# Mutating a minibinder against a bacterial DUF4303 protein

The surface our binder covered was rich in aspartate and glutamate, with methionines and aromatic residues set among them. It spanned helices, strands and loops of the target, a bacterial DUF4303 domain-containing protein.

Here is the target: MNFEILQQSIEKATKKAFLEIFNAYGSDSIYAFALYSDEGAMTVCPSTNTLKHLDSADQEDLTYYKFEPAEWKYEMQGADQEFNEIGNQLRAELDKNEEDNEWFLQFQKTLYDTCINVLEKLKNENFFKQITGKEIFLTFTVSEYEFENNDIKNIINRLNDNEYNSEYLDWMKTWRN

And here is the starting minibinder, 63 residues long: VLEQLLGEMRAIRERYADDPPQRFKELDAALKRYAYDPEIHKEVLALFRALHKEKRAWEKANS

The two are predicted to dock like this:
């Protein structure tokens, strides 16, 4: 698989997804966007949240709902066809190498790094700030996958040079390993 | 396609009835195999959301 071409595909899908959600729901005040994948490296999915949706969340656990992409209003929404095609390409590549565990671990790591690199590139280009007029929270996660805390901190630090960074890192201090 | 996914999920729930962390992991993997399927995309999203709610409730009860 050519990961330079894959990165371009993910970037294009990400920009389209964010613009679709902003065009439809920007008045609800978008504050957060993420890409996420799965442990099997079969998907790349967008997730977007708004302050309006966050206001309706369980206030007893607000920080969790604020920063967890799986709880966000527009989970797996935006650029559906483009993310479907990316998933088809990932699964086809996985099928070609289905019995090579060493290859799989490298493929998985490279996919996750690619997603983080896309988000970082768009942040550095001010893509999100130019559209929304403000800094937004950016993250990358993997469902049912346990990143080490230092890896999570690195992702948050790379993607957020704003008050969300310190808020997220303070929240991590409340975690039990 | 949906009936096949639901059958897979039922089998996982039986196999891992006594291992909730592994059950959640296996259910997530099953749903991700069907992510963005043109026939059942909305149903898969609803199942993902139901699974996250179930996992969250379990975590609160076992924290």
């Amino acid at each position: 698989m050519n990961f330079e071409i894959l990165q371009q595909s993910i970037e294009k899908a990400t920009k389209k997804a964010f613009l679709e959600i902003f065009n439809a729901y920007g008045s609800d005040s978008i504050y957060a966007f993420a890409l996420y994948s799965d442990e099997g490296a079969m998907t790349v999915c967008p997730s977007t949240n708004t302050l309006k949706h966050l206001d309706s969340a369980d206030q007893e656990d607000l920080t969790y709902y604020k920063f967890e992409p799986a709880e966000w209003k527009y989970e797996m929404q935006g650029a559906d066809q483009e993310f479907n095609e990316i998933g088809n390409q990932l699964r086809a590549e996985l099928d070609k190498n289905e019995e090579d565990n060493e290859w799989f671990l490298q493929f998985q790591k490279t996919l996750y790094d690619t997603c983080i690199n896309v988000l970082e590139k768009l942040k550095n280009e001010n893509f999100f700030k130019q559209i929304t007029g403000k800094e937004i929270f950016l993250t990358f996660t993997v469902s049912e996958y346990e990143f080490e805390n230092n890896d999570i901190k690195n992702i948050i630090n790379r993607l957020n040079d704003n008050e969300y960074n310190s808020e997220y890192l303070d929240w991590m201090k409340t975690w039990r390993n | 396609v949906l009936e096949q996914l639901l059958g897979e999920m039922r089998a996982i729930r039986e196999r891992y009835a006594d291992d909730p962390p592994q059950r959640f992991k296996e259910l997530d993997a099953a749903l991700k195999r069907y992510a963005y399927d043109p026939e059942i995309h909305k149903e898969v999203l609803a199942l993902f959301r139901a699974l996250h709610k179930e996992k969250r409730a379990w975590e609160k009860a076992n924290s």

All the structures and outcomes that follow were computed, so treat them as likely predictions that no measurement has verified. Each variant was made from the best design so far, which I'll call the reference.

## Y36->M

By the model's reckoning, Y36->M made a far weaker binder than the starting design. The binder's tyrosine, in a loop between helices, had rested against target C45, M76, D80, F83 and N84. With methionine, the binder could not be placed reliably. Perhaps a flexible chain was a poor substitute for a broad ring.

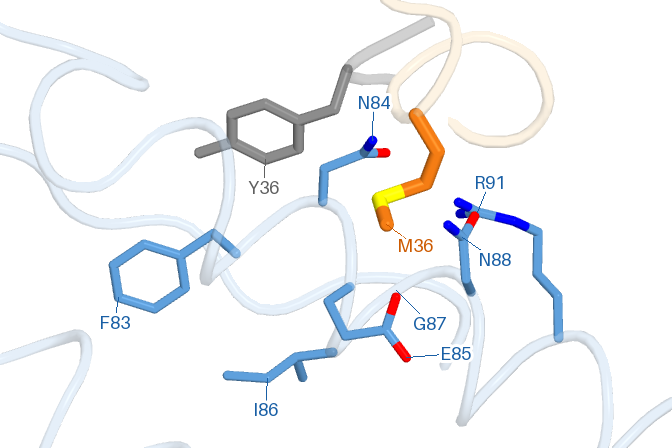
Binder Y36->M overlaid on the earlier pose, with the old side chain gray, the new one orange, and target residues including F83, N84 and R91 blue. Dashes in these pictures mark polar contacts in a single prediction; the text goes by what most predictions agree on, which may be fewer bonds.

## K60->Y

Set against the reference, K60->Y showed far inferior predicted binding. This lysine in binder helix 3 had formed a salt bridge with target D58, which a neutral tyrosine cannot do. Lost charge was a possible cause, though there was no trustworthy complex to inspect.

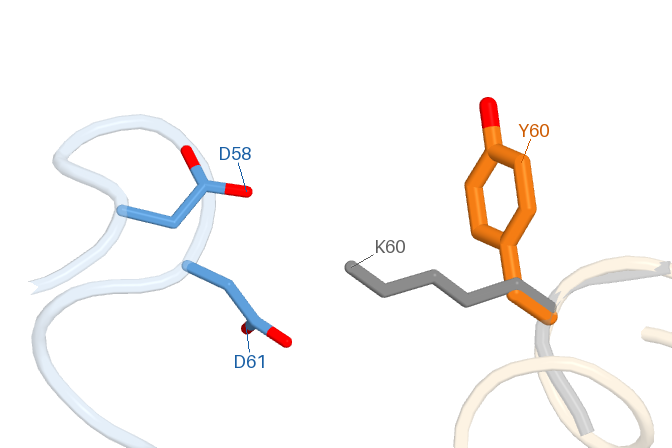
Binder K60->Y overlaid on the earlier pose, beside target D58 and D61.

## K55->T

With K55->T in place, the binder was expected to bind far worse. Also in helix 3, the lysine had lain against target E144 and paired with its charge. The variant's position was uncertain, but threonine presumably lacked both the reach and the charge for that job.

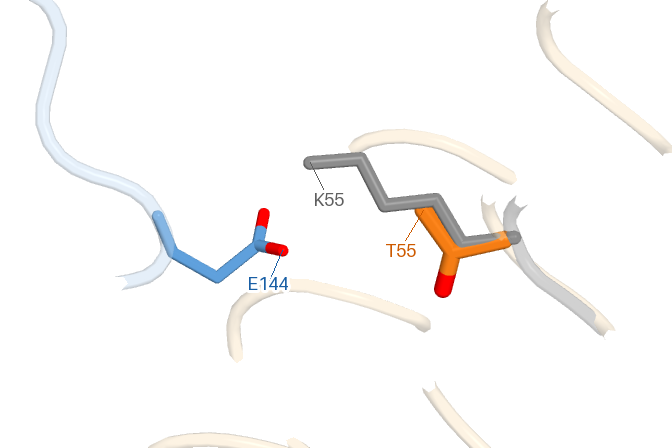
Binder K55->T overlaid on the earlier pose, beside target E144.

## D28->N

The model judged D28->N a weaker binder than the reference. In binder helix 2, the aspartate had touched target E144 and hydrogen-bonded to S143. Asparagine kept the contact but lost the bond, suggesting that a carboxylate suited the serine's hydroxyl better than a similarly sized amide.

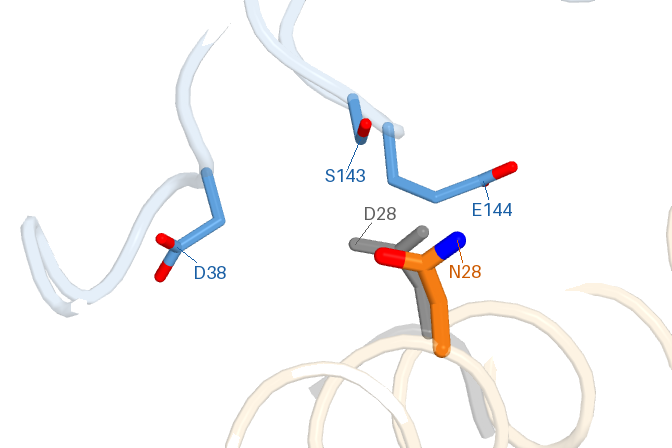
Binder D28->N with target D38, S143 and E144.

## H52->R

Compared with the reference, H52->R was superior in predicted binding. The histidine in helix 3 had leaned on target A70. Arginine preserved that contact and added a salt bridge to target E71, while binder K60 gained one to target D61. A long, positive side chain seemed to suit this acidic neighbourhood, and the variant became our reference.

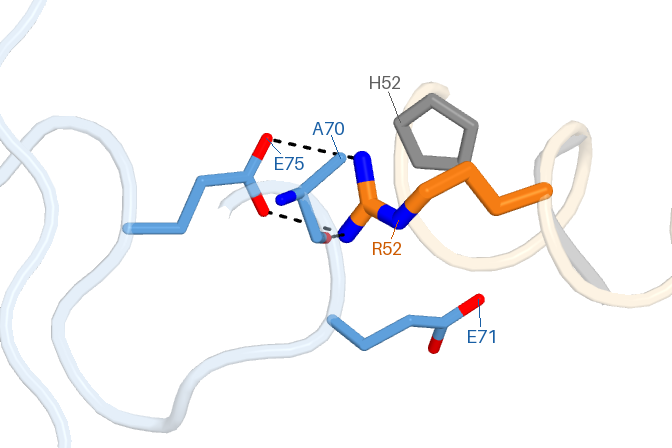
Binder H52->R with target A70, E71 and E75.

## R49->F

With R49->F, modelled binding was much worse. The arginine, in helix 3, had hydrogen-bonded to the backbone of target K73. A phenylalanine side chain offers neither a hydrogen-bond donor nor a charge, which may be why no convincing bound arrangement emerged.

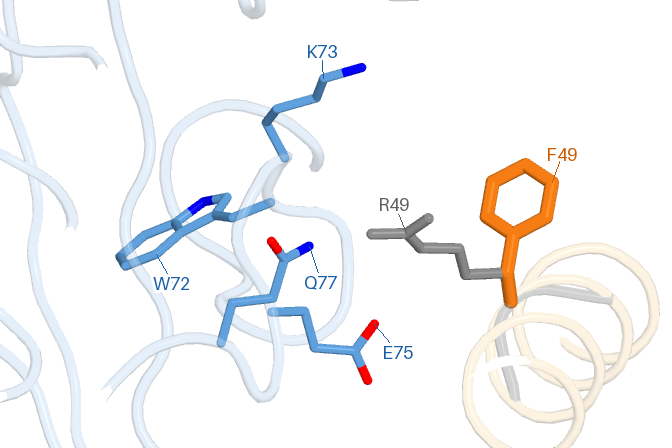
Binder R49->F overlaid on the earlier pose, near target W72, K73, E75 and Q77.

## K55->H

By the model's estimate, K55->H weakened binding. Histidine replaced the salt bridge to target E144 with a hydrogen bond. Elsewhere, binder D28 lost its bond to target S143, and binder K60 its bridge to target D61. Together with the threonine result, this suggested that E144 preferred a long, fully charged partner.

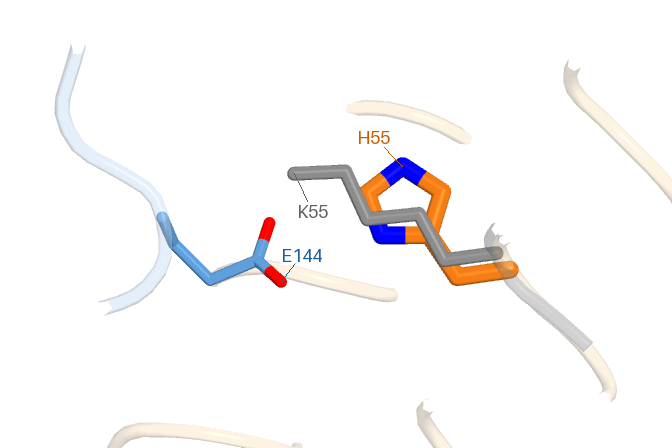
Binder K55->H with target E144.

## Y36->L

Against the reference, the computed binding of Y36->L was far inferior. Leucine in the binder's loop still met target F83 and N84, but no longer reached M76 or D80. Binder K32 also lost its hydrogen bond to target S143. As with methionine, being hydrophobic was apparently not enough to replace the ring.

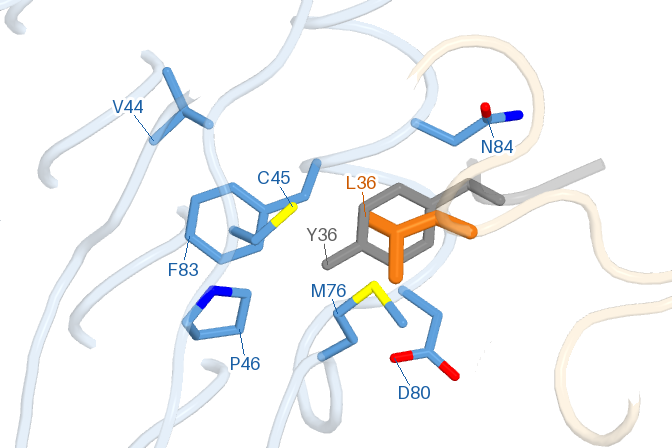
Binder Y36->L among target residues including M76, D80, F83 and N84.

## L45->E

With L45->E in place, the binder was predicted to bind about the same. The leucine in helix 3 had touched target E75 and M76. Glutamate kept only M76, while binder R49 gained a hydrogen bond to the backbone of target W72. The changes may have offset each other, and the mutation was not carried forward.

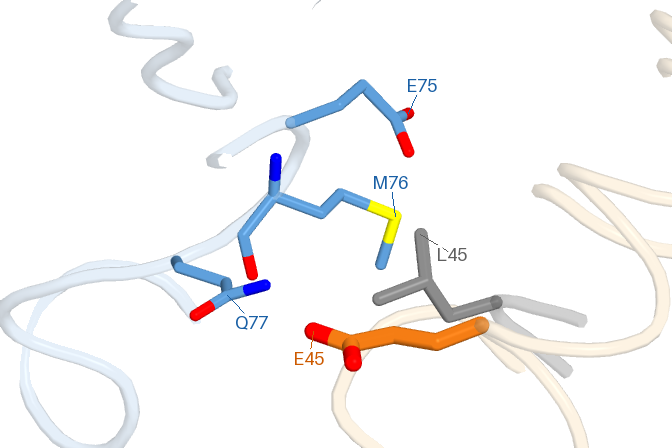
Binder L45->E with target E75, M76 and Q77.

## A35->L

The model rated A35->L a far weaker binder. This loop alanine had only grazed target T43, M76, N84 and R91, and with leucine the binder found no dependable placement. Light contact need not mean spare room: the larger side chain may have crowded the loop's approach.

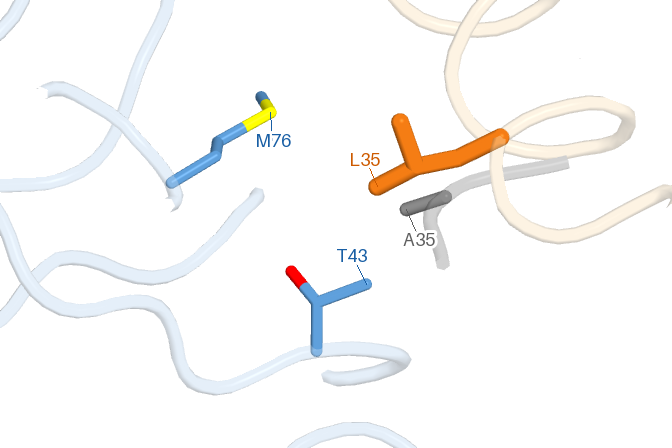
Binder A35->L with target T43 and M76.

## K25->Y

Set beside the reference, K25->Y was far inferior in modelled binding. The lysine in helix 2 had bridged to target E39 in the starting design, though in this reference it simply lay against target E144. Tyrosine touched both and hydrogen-bonded to E39, so the contacts did not explain the drop. Removing a positive charge near these glutamates might have mattered.

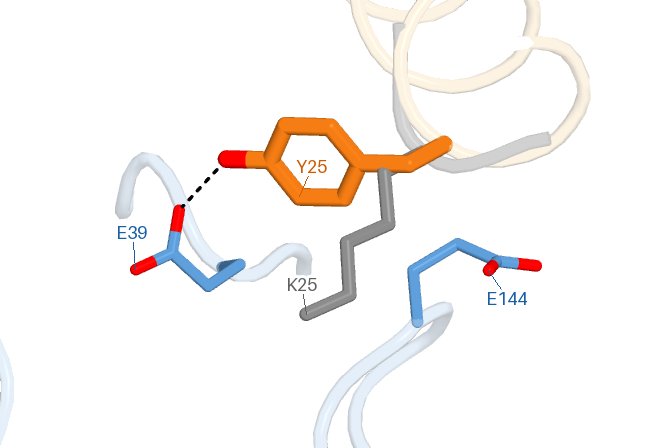
Binder K25->Y with target E39 and E144.

## K25->N

Carrying K25->N, the binder was expected to bind far worse. The short, neutral asparagine hardly reached target E39 or E144. The hydrogen bond from binder D28 to target S143 disappeared, as did the bridge from binder K60 to target D61, hinting at a wider shift across the interface.

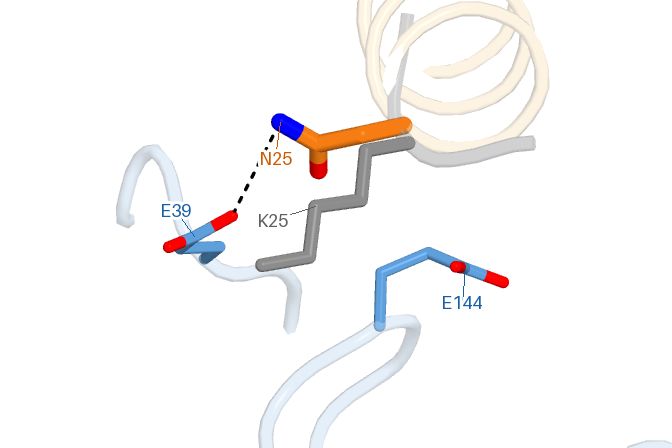
Binder K25->N with target E39 and E144.

## A35->I

By the model's reckoning, A35->I was a much weaker binder. Isoleucine made firmer contact with target M76 than alanine had, but binder Y36 and H41 both lost theirs, and binder K32 lost its bond to target S143. Added bulk seemed to displace the neighbours, a reading that also fitted leucine at this position.

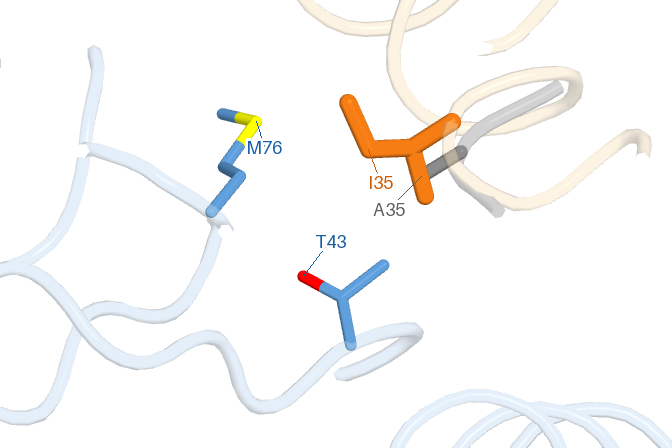
Binder A35->I with target T43 and M76.

## D28->S

Compared with the reference, D28->S had far inferior predicted binding. Serine still touched target E144 and removed the aspartate's negative charge from beside it, but lost the hydrogen bond to target S143. Binder K32, L45 and K60 also lost interactions with target S143, M76 and D61, respectively. As with asparagine, relieving the repulsion apparently did not repay the lost bond.

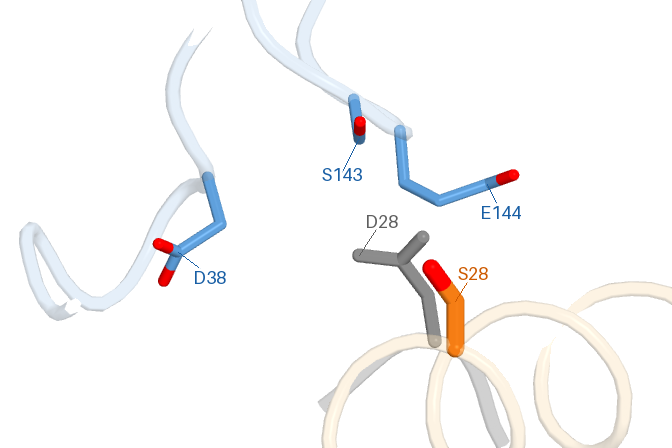
Binder D28->S with target D38, S143 and E144.

## K32->R

With K32->R, computed binding stayed about the same. The lysine in helix 2 had rested on target D38 and T43 and hydrogen-bonded to S143. Arginine kept all that, adding a bond to T43 and contact with the target's own Y36. The extra contacts brought no evident benefit, and the reference stood.

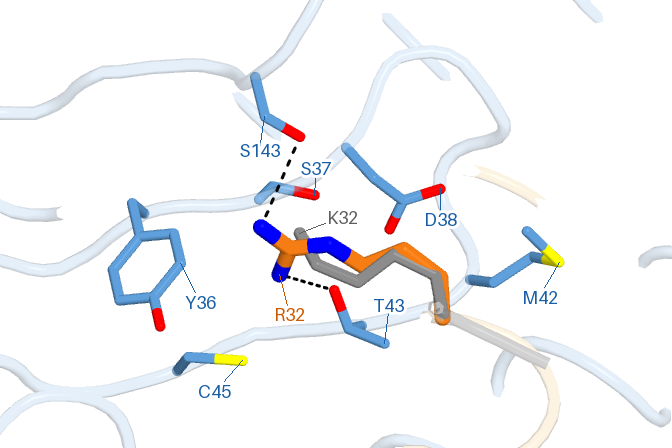
Binder K32->R among target residues including Y36, D38, T43 and S143.

## K25->I

The model judged K25->I a weaker binder. Isoleucine touched target E144 as lysine had, but distant binder K60 lost its salt bridges to target D58 and D61. Aromatic, polar and aliphatic replacements had now all fallen short, which pointed to the lysine's charge as the useful feature.

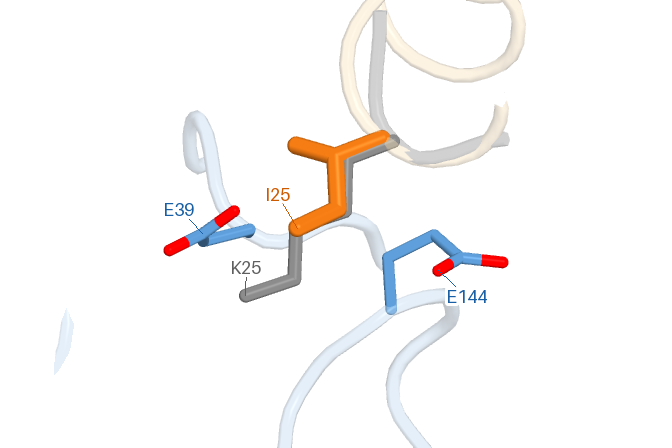
Binder K25->I with target E39 and E144.

## K32->Y

Set against the reference, K32->Y showed superior predicted binding. Tyrosine lay against target Y36, D38, T43 and S143, and its backbone hydrogen-bonded to target R91. The lysine's bond to S143 was gone, and binder K55 sat less snugly against target E144. Since arginine had reached similar residues without benefit, the ring's flat, rigid shape may have been what helped. This mutation joined H52->R in the reference.

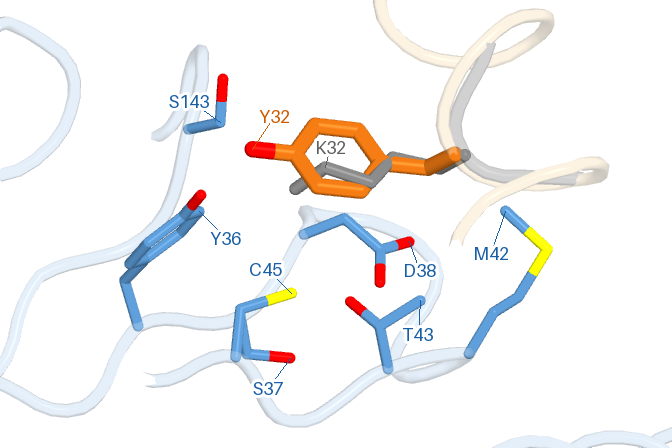
Binder K32->Y among target residues including Y36, D38, T43 and S143.

## Y36->F

With Y36->F in place, the binder was predicted to bind better. Phenylalanine kept the loop's contacts with target M76, D80, F83 and N84, and added C45 and P46. Binder A35 settled against target M76, and binder L45 against target Q77. Meanwhile, binder K25 lost a salt bridge to target E39 that had reappeared in the reference, and binder Y32 lost its backbone bond to target R91.

Recall that methionine and leucine had both fared poorly here. The ring was probably what mattered, and removing its hydroxyl may have let it seat more closely. The mutation was kept.

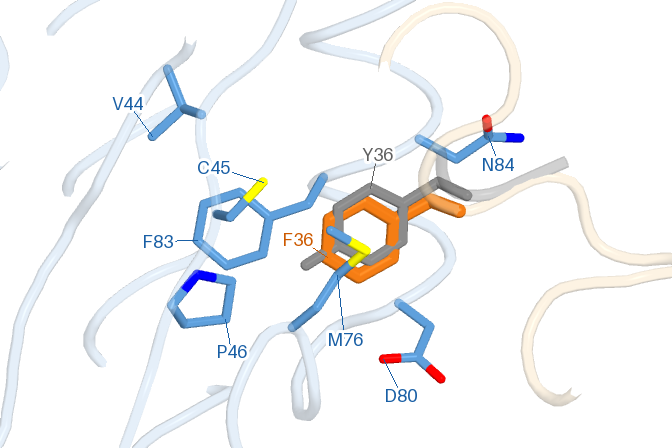
Binder Y36->F among target residues including C45, P46, M76 and F83.

## H52->R, K32->Y and Y36->F together

The best design overall carried these three mutations. It had a confidently modelled interface and far better predicted binding than the starting design.

Here is its sequence: VLEQLLGEMRAIRERYADDPPQRFKELDAALYRYAFDPEIHKEVLALFRALRKEKRAWEKANS

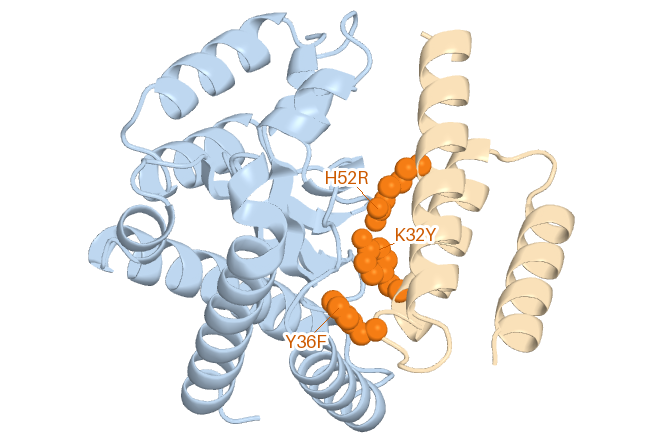
The whole final complex, with the target pale blue, the binder pale orange, and the side chains from K32->Y, Y36->F and H52->R as orange spheres.

So what did this target want from a binder? The predictions favored aromatic rings at two binder positions: phenylalanine at 36, against target C45, P46, M76 and F83, and tyrosine at 32, against target Y36, D38, T43 and S143. Binder A35, H41, L45 and F48 also gathered around target M76. Of those, position 35 did best as a small alanine, 45 tolerated glutamate, and the others went untested.

For the acidic parts of the surface, the predictions favored long, positive side chains. These were lysine at binder 25 and 55, near target E144, and arginine at binder 49 and 52, both of which ended up bridging to target E75 and hydrogen-bonding to the target's backbone. Lysine was also preferred to tyrosine at binder 60, although its salt bridges were absent from the final complex. Binder 28 was the exception, where aspartate was favored as a partner for target S143 despite the nearby negative charge.

The changes to avoid, according to the predictions, were adding bulk at binder 35, removing the ring at 36, neutralizing the aspartate at 28, and trading the positive charge at 25, 49, 55 or 60 for a neutral side chain.